Nanobody variants against a sulfurtransferase

The target was a sulfurtransferase: MTQDQTLNDSHQQNKAIEQDDEGYLLDLESWTETIANAIAQGEGITLGAEHWEIIYLLRRFYEEYGISPVIRVLVKTVKEELGADKGNSIYLMQLFPGSPAKLAAKIAGLPKPTNCL

The starting nanobody, numbered sequentially along its chain: QLQLVESGGGLVQAGGSLRLSCTASGSSFKMGWFRQGPGKEREFVASIGTLFHRTYYVDSVKGRFTISRDNAKNTLYLQMNSLKSEDTAVYYCAASTPIYDDEYDHWGKGTRVTVSS

A model of the two together, with the target as the first chain:
């Protein structure tokens, strides 16, 4: 039985997440929460409410400023927008181990963090 | 280069209301209100975050003053209700121009509020 390639592969389209060599999403406009969960699981992270709060803060930051923030800027932004109990390096490292600004940006479907304004 | 222009000050009876406005020549800044009463040092009144508009108030104005912003108009507001003679001051709009910095580094010329008893 011969199947139409388009019909047979439709359920696989979202599995082909196109990322660059460092894991950043190539088509930022294609981002969905399903893609975010897939990227996070590839990094060993199960996204919870506190992760999503940071993810959407980052997406709003990018919408406003056109860049992904480096860790110092991210910490200050979280402090101002979400409170001092969340706006610190320890909190962010617990949610996004290793390189919090880079890891959160990848999961949020945003470009690599930069100091460029 | 960032310009901050306050308006809306005036003479008002105790118990009355005023709305202050501050027009900025840009928008991607943390903004707030400060005041300086006769013979007193300048004190913080209220601030509002750029992204999620989280608000902070000095205790003496909580429940009476409301800070807000309209990013489309680059305008910061301070709604002042239930005014008291102690609220008599010159009110200053302030901004922190680098998003990385906690300090307010740009200031308006101020608008005078006089509350008569």
């Amino acid at each position: 039985m011969t199947q139409d390639q388009t019909l047979n592969d439709s359920h696989q389209q979202n599995k082909a997440i196109e990322q660059d060599d460092e894991g950043y999403l190539l088509d930022l406009e294609s981002w969905t929460e399903t893609i975010a969960n897939a990227i996070a699981q590839g990094e060993g992270i199960t996204l919870g409410a506190e992760h999503w709060e940071i993810i959407y803060l980052l997406r709003r930051f990018y919408e406003e400023y056109g860049i992904s923030p480096v860790i110092r800027v991210l910490v200050k932004t979280v402090k101002e927008e979400l409170g001092a109990d969340k706006g610190n390096s320890i909190y962010l490292m617990q949610l996004f181990p290793g390189s919090p600004a880079k890891l959160a940006a990848k999961i949020a479907g945003l470009p690599k963090p930069t100091n460029c304004l | 280069q960032l310009q901050l222009v306050e308006s809306g000050g005036g003479l008002v009876q105790a118990g009355g209301s005023l709305r202050l406005s501050c027009t900025a020549s840009g928008s991607s800044f943390k903004m707030g209100w400060f005041r300086q009463g006769p013979g007193k040092e300048r004190e913080f009144v209220a601030s509002i975050g750029t992204l999620f508009h989280r608000t902070y108030y000095v205790d003496s104005v909580k429940g009476r003053f409301t800070i807000s912003r309209d990013n489309a108009k680059n305008t910061l507001y301070l709604q002042m209700n239930s005014l008291k003679s102690e609220d008599t001051a010159v009110y200053y709009c302030a901004a922190s121009t680098p998003i990385y910095d906690d300090e307010y580094d740009h200031w308006g010329k101020g608008t005078r509020v006089t509350v008569s008893s």

All structures and binding outcomes here were computational judgments from a model of the complex, not measurements.

1. Following the swap of R to G at position 54, the binder was predicted to bind more weakly than its parent, the best design so far and here the starting one. Binder R54, in the second binding loop (CDR2), had donated a hydrogen bond to the backbone of target L82. Glycine had no side chain to replace that bond, a plausible reason why the candidate could not be placed reliably.

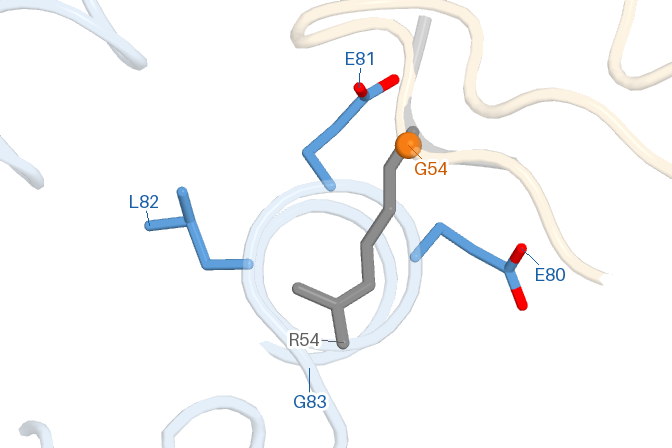
R to G at position 54, laid onto the parent's pose, with the old side chain gray, the new residue orange and target E80, E81, L82 and G83 blue. Only one of the repeated predictions is pictured each time, with dashes for its possible hydrogen bonds; the text counts only contacts that most of the models share.

2. The model suggested that R to Y at position 54 left affinity lower than before. The binding geometry again became uncertain. Tyrosine could donate a hydrogen bond, but probably lacked the flexible reach and positive charge that suited arginine to the helix end at target L82.

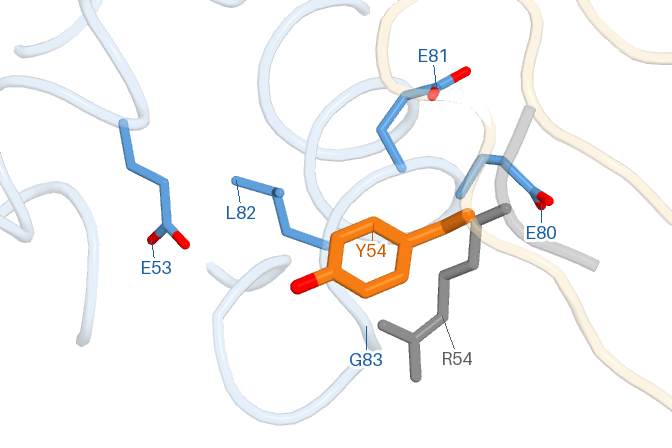
R to Y at position 54, with target E80, E81, L82 and G83.

3. With L to K at position 51 and D to E at position 101, predicted affinity came out behind the parent's. Binder L51 had rested against target R60, F61, E64 and E81, whereas binder D101 had only grazed target K76. No dependable pose emerged. A charge in leucine's snug site was the likelier culprit, although the swaps were not separated.

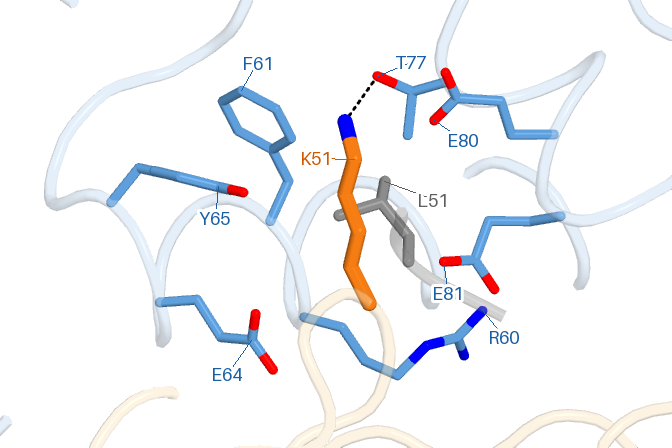
L to K at position 51, with target R60, F61, E64 and E81.

4. Computed affinity after Y to A at position 56 stood below the parent's. Binder Y56, just beyond CDR2, had only brushed target K79, E80 and G83, yet the alanine candidate had no convincing placement. Such light contacts did not explain the loss, and the starting design remained the parent.

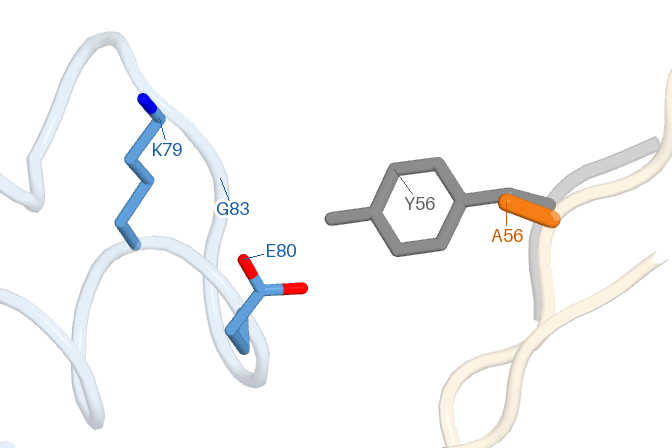
Y to A at position 56, with target K79, E80 and G83.

5. The candidate with S to T at position 28 and Y to G at position 100 was a keeper, predicted to bind better. In CDR1, T28 turned a glancing contact with target Y65 into a backbone hydrogen bond. In CDR3, G100 kept the backbone bond to target K76, which evidently needed no ring. Binder N71 gained packing and a hydrogen bond with target E64, and binder P98 met target V73. Meanwhile binder K30 lost its salt bridge to target E80, and target L82 lost its packing with binder F52 and its bond from binder R54. Neither swap could take sole credit for this rearrangement.

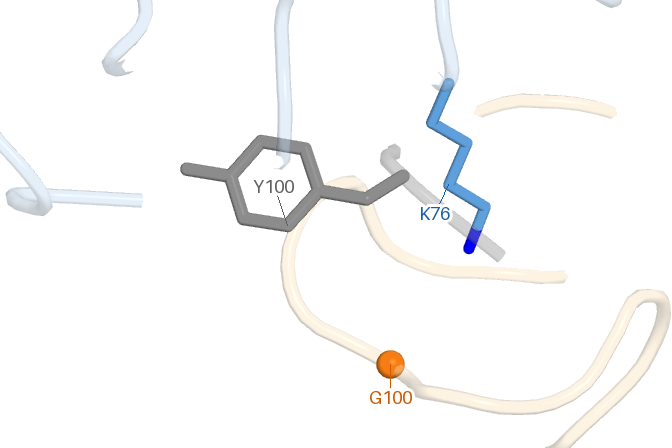
Y to G at position 100, with the old binder laid onto the new pose and target K76 drawn.

6. Following P to L at position 98, the binder was predicted to bind more strongly, and it became the parent. Proline had lain against target V73 and L117. Leucine kept V73, traded L117 for target F61 and Y65, and added a backbone hydrogen bond to target K76. The gain probably reflected both a longer nonpolar side chain reaching the aromatic patch and a backbone freed from proline's ring.

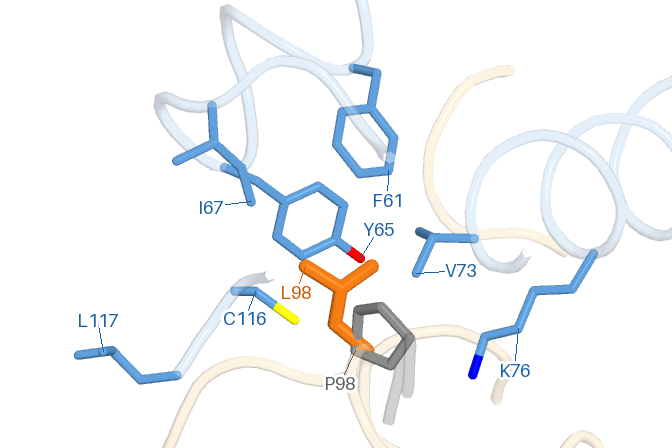
P to L at position 98, with target F61, Y65, V73, K76 and L117.

7. The model suggested that K to H at position 30 lowered affinity. In CDR1, histidine preserved lysine's packing against target E80 and even added a hydrogen bond to it, but binder L98 lost its backbone bond to target K76. That loss, or removing a positive charge beside a glutamate, may have outweighed the new bond.

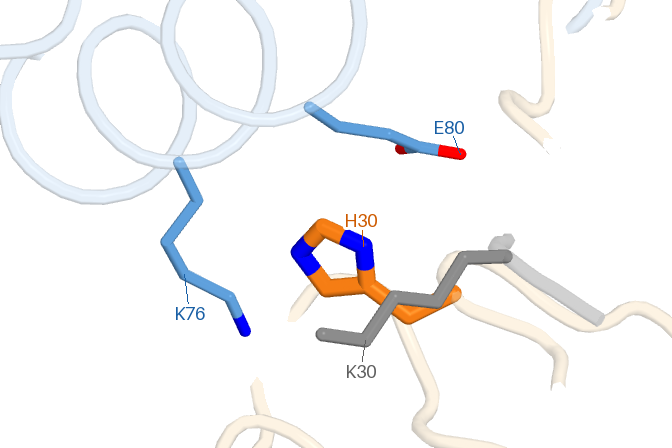
K to H at position 30, with target K76 and E80.

8. Set against the parent, the candidate with R to L at position 54 and L to R at position 98 came out far behind in predicted affinity. It had no trustworthy pose. Binder R54 had by now only skimmed target residues 80 to 83, while binder L98 had nestled against target F61, Y65 and V73. Arginine probably suited that hydrophobic patch poorly, though position 54 had also been sensitive to change.

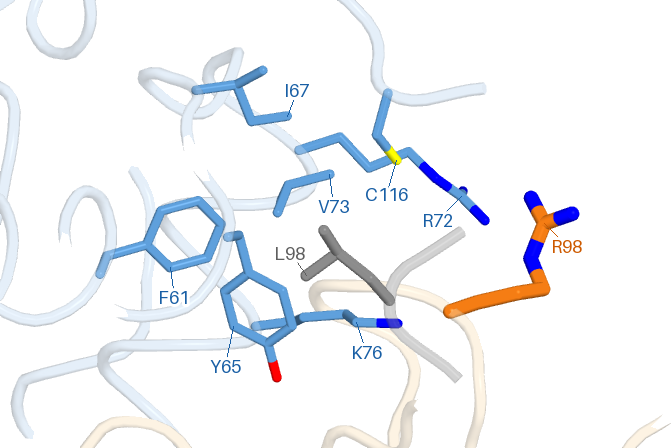
L to R at position 98, laid onto the parent's pose, with target F61, Y65, V73 and K76.

9. Modelled affinity after F to L at position 29 and G to K at position 49 stood far below the parent's. Binder F29 had covered target K76, T77 and E80 along one helix, and binder G49 had lightly touched target E80 and E81. The new complex was too uncertain to interpret. Losing the broad ring, crowding the glycine's site, or both could have been responsible.

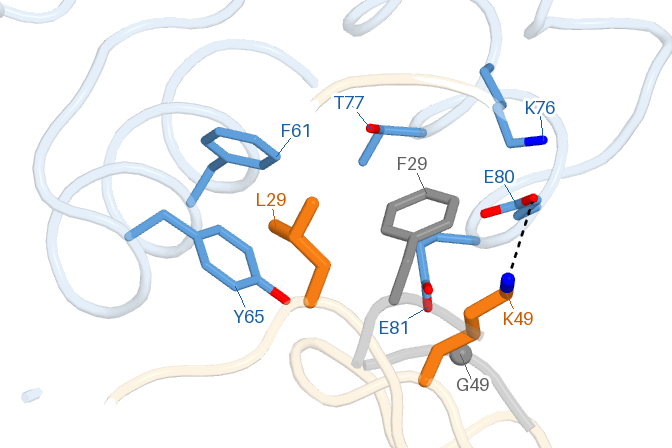
F to L at position 29 and G to K at position 49, with target K76, T77, E80 and E81.

10. The candidate with D to P at position 101 was kept as the new parent, with better predicted binding. Both residues made only marginal contact with target K76, so contacts did not explain the gain. Proline may have steadied CDR3 in a useful shape.

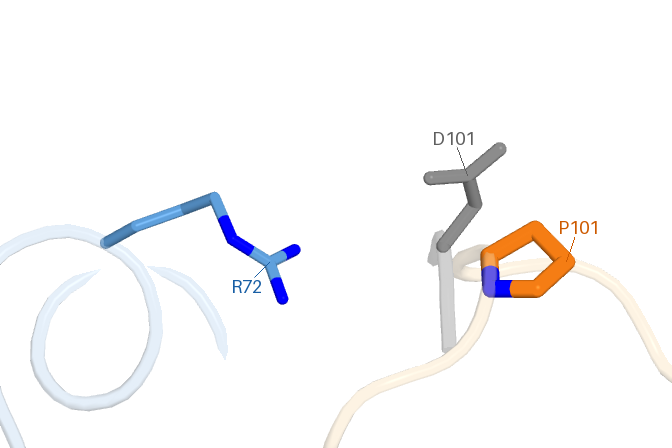
D to P at position 101, with target R72.

11. Following T to V at position 50 and L to R at position 51, the binder was expected to bind far more weakly. Binder T50 had leaned on target E64 and Y65, and binder L51 on target L57, R60, F61, E64 and E81. Both had made backbone hydrogen bonds to that E81. No reliable pose remained. As with lysine earlier, a charge at position 51 was suspect, but a second swap again clouded the attribution.

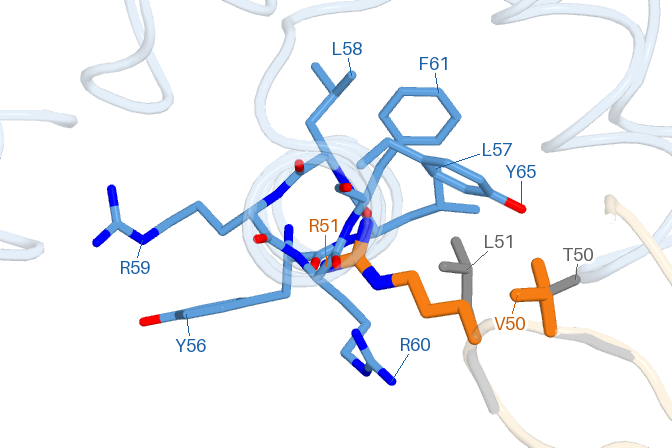
T to V at position 50 and L to R at position 51, laid onto the parent's pose, with target L57, R60, F61 and Y65.

12. The model suggested that F to R at position 29 left affinity far lower than before. Arginine formed a salt bridge with target E80, but gave up the ring's packing against target K76, T77 and E80 and brought its positive charge near that lysine. Binder T97 lost its backbone bond to target K76, and binder T50 its packing with target Y65. Binder L98 and D102 gained packing against target L117 and K76, respectively. Repulsion and the lost contacts apparently outweighed these gains.

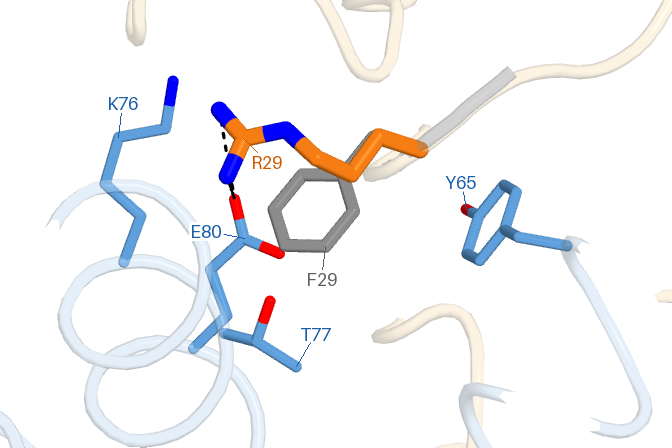
F to R at position 29, with target K76, T77 and E80.

13. With D to R at position 102, computed affinity came out behind the parent's. This CDR3 aspartate had just reached target K76, whereas arginine found no lasting partner. Reversing the charge may have removed a weak attraction to the lysine.

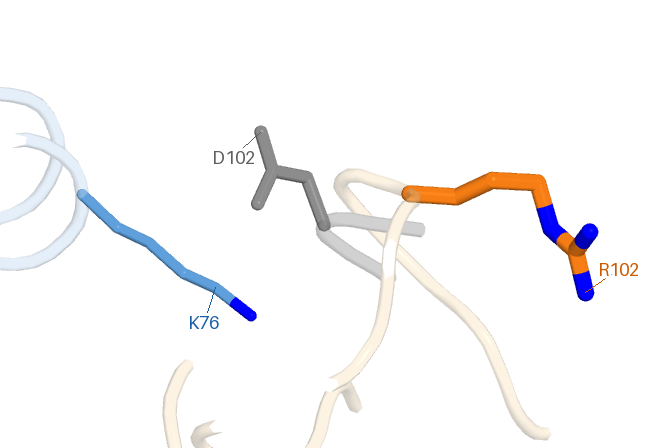
D to R at position 102, with target K76.

14. Predicted affinity after I to E at position 99 stood about level with the parent's. Binder I99 had made a backbone hydrogen bond to target R72. Glutamate instead lay against target C116 and hydrogen-bonded to its backbone. The exchange seemed roughly even, and the parent kept isoleucine.

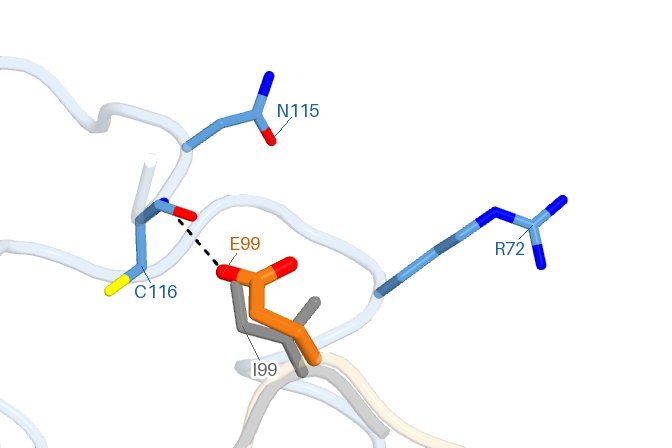
I to E at position 99, with target R72, N115 and C116.

15. The candidate with D to Y at position 102 was dropped, its predicted binding worse. Tyrosine lost aspartate's faint contact with target K76 and held no other consistently. Since neutral and positive replacements both fell short, the negative charge itself was plausibly useful.

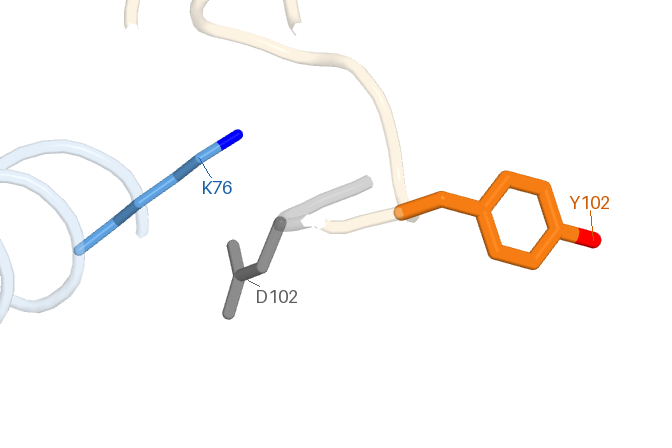
D to Y at position 102, with target K76.

16. Following T to P at position 50, the binder was predicted to bind more strongly, and the swap was carried forward. Proline gave up threonine's packing against target E64 and Y65 and its backbone bond to target E81, resting against that glutamate instead. Neighbouring binder L51 gained contact with target T77. A stiffer CDR2 may have seated the leucine better.

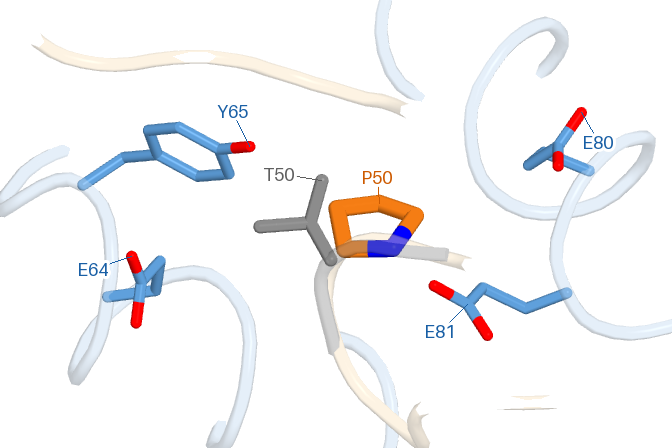
T to P at position 50, with target E64, Y65, E80 and E81.

17. With P to H at position 101, modelled affinity came out about even with the parent's. Proline had scarcely met target K76, whereas histidine packed against target R72. Binder K30 regained its salt bridge with target E80, but binder L51 lost target T77. These changes may have cancelled out, and proline stayed.

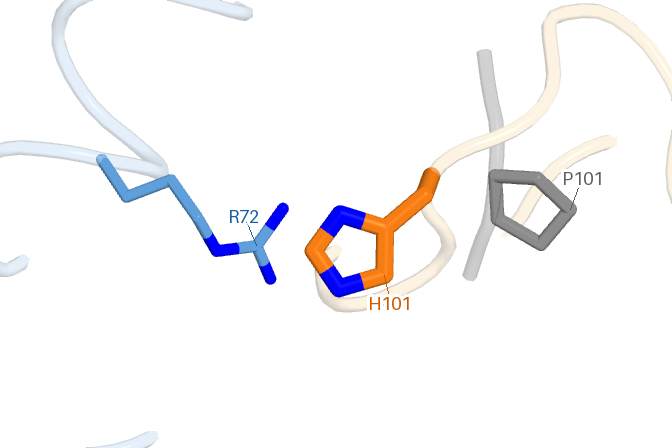
P to H at position 101, with target R72.

The best design was candidate 16, with a confidently modelled interface and far better predicted binding than the start. It carried S to T at position 28, T to P at 50, P to L at 98, Y to G at 100 and D to P at 101.

Its sequence was: QLQLVESGGGLVQAGGSLRLSCTASGSTFKMGWFRQGPGKEREFVASIGPLFHRTYYVDSVKGRFTISRDNAKNTLYLQMNSLKSEDTAVYYCAASTLIGPDEYDHWGKGTRVTVSS

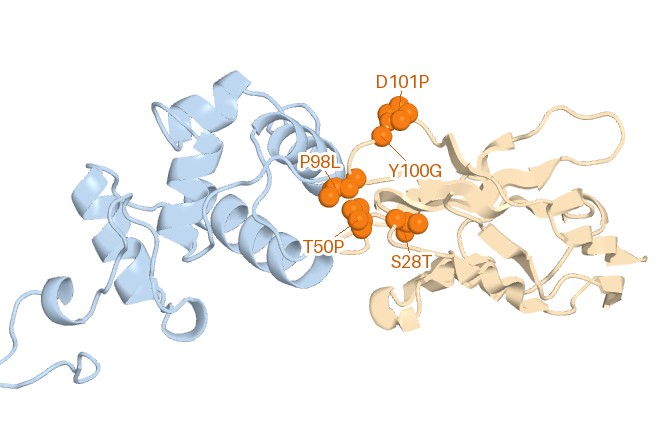
The final complex, with the target pale blue, the binder pale orange and side chains differing from the start as orange spheres.

Against this target, the predictions favored nonpolar side chains laid along the helices. Binder F29 covered target K76, T77 and E80, binder L51 and F52 shared target L57, R60 and E81, and binder L98 met target F61, Y65 and V73. Backbone hydrogen bonds accompanied this packing, from binder T28 to target Y65, binder L51 and F52 to target E81, and binder T97, L98 and G100 to target K76.

Around that core, the predictions favored a binder with prolines at 50 and 101, T28 paired with G100, and K30, R54, Y56 and D102 retained. Glutamate at 99 and histidine at 101 were tolerated. They argued against positive charges in the packing positions, directly at 29 and, through paired swaps only, at 51 and 98, even where a target glutamate lay nearby.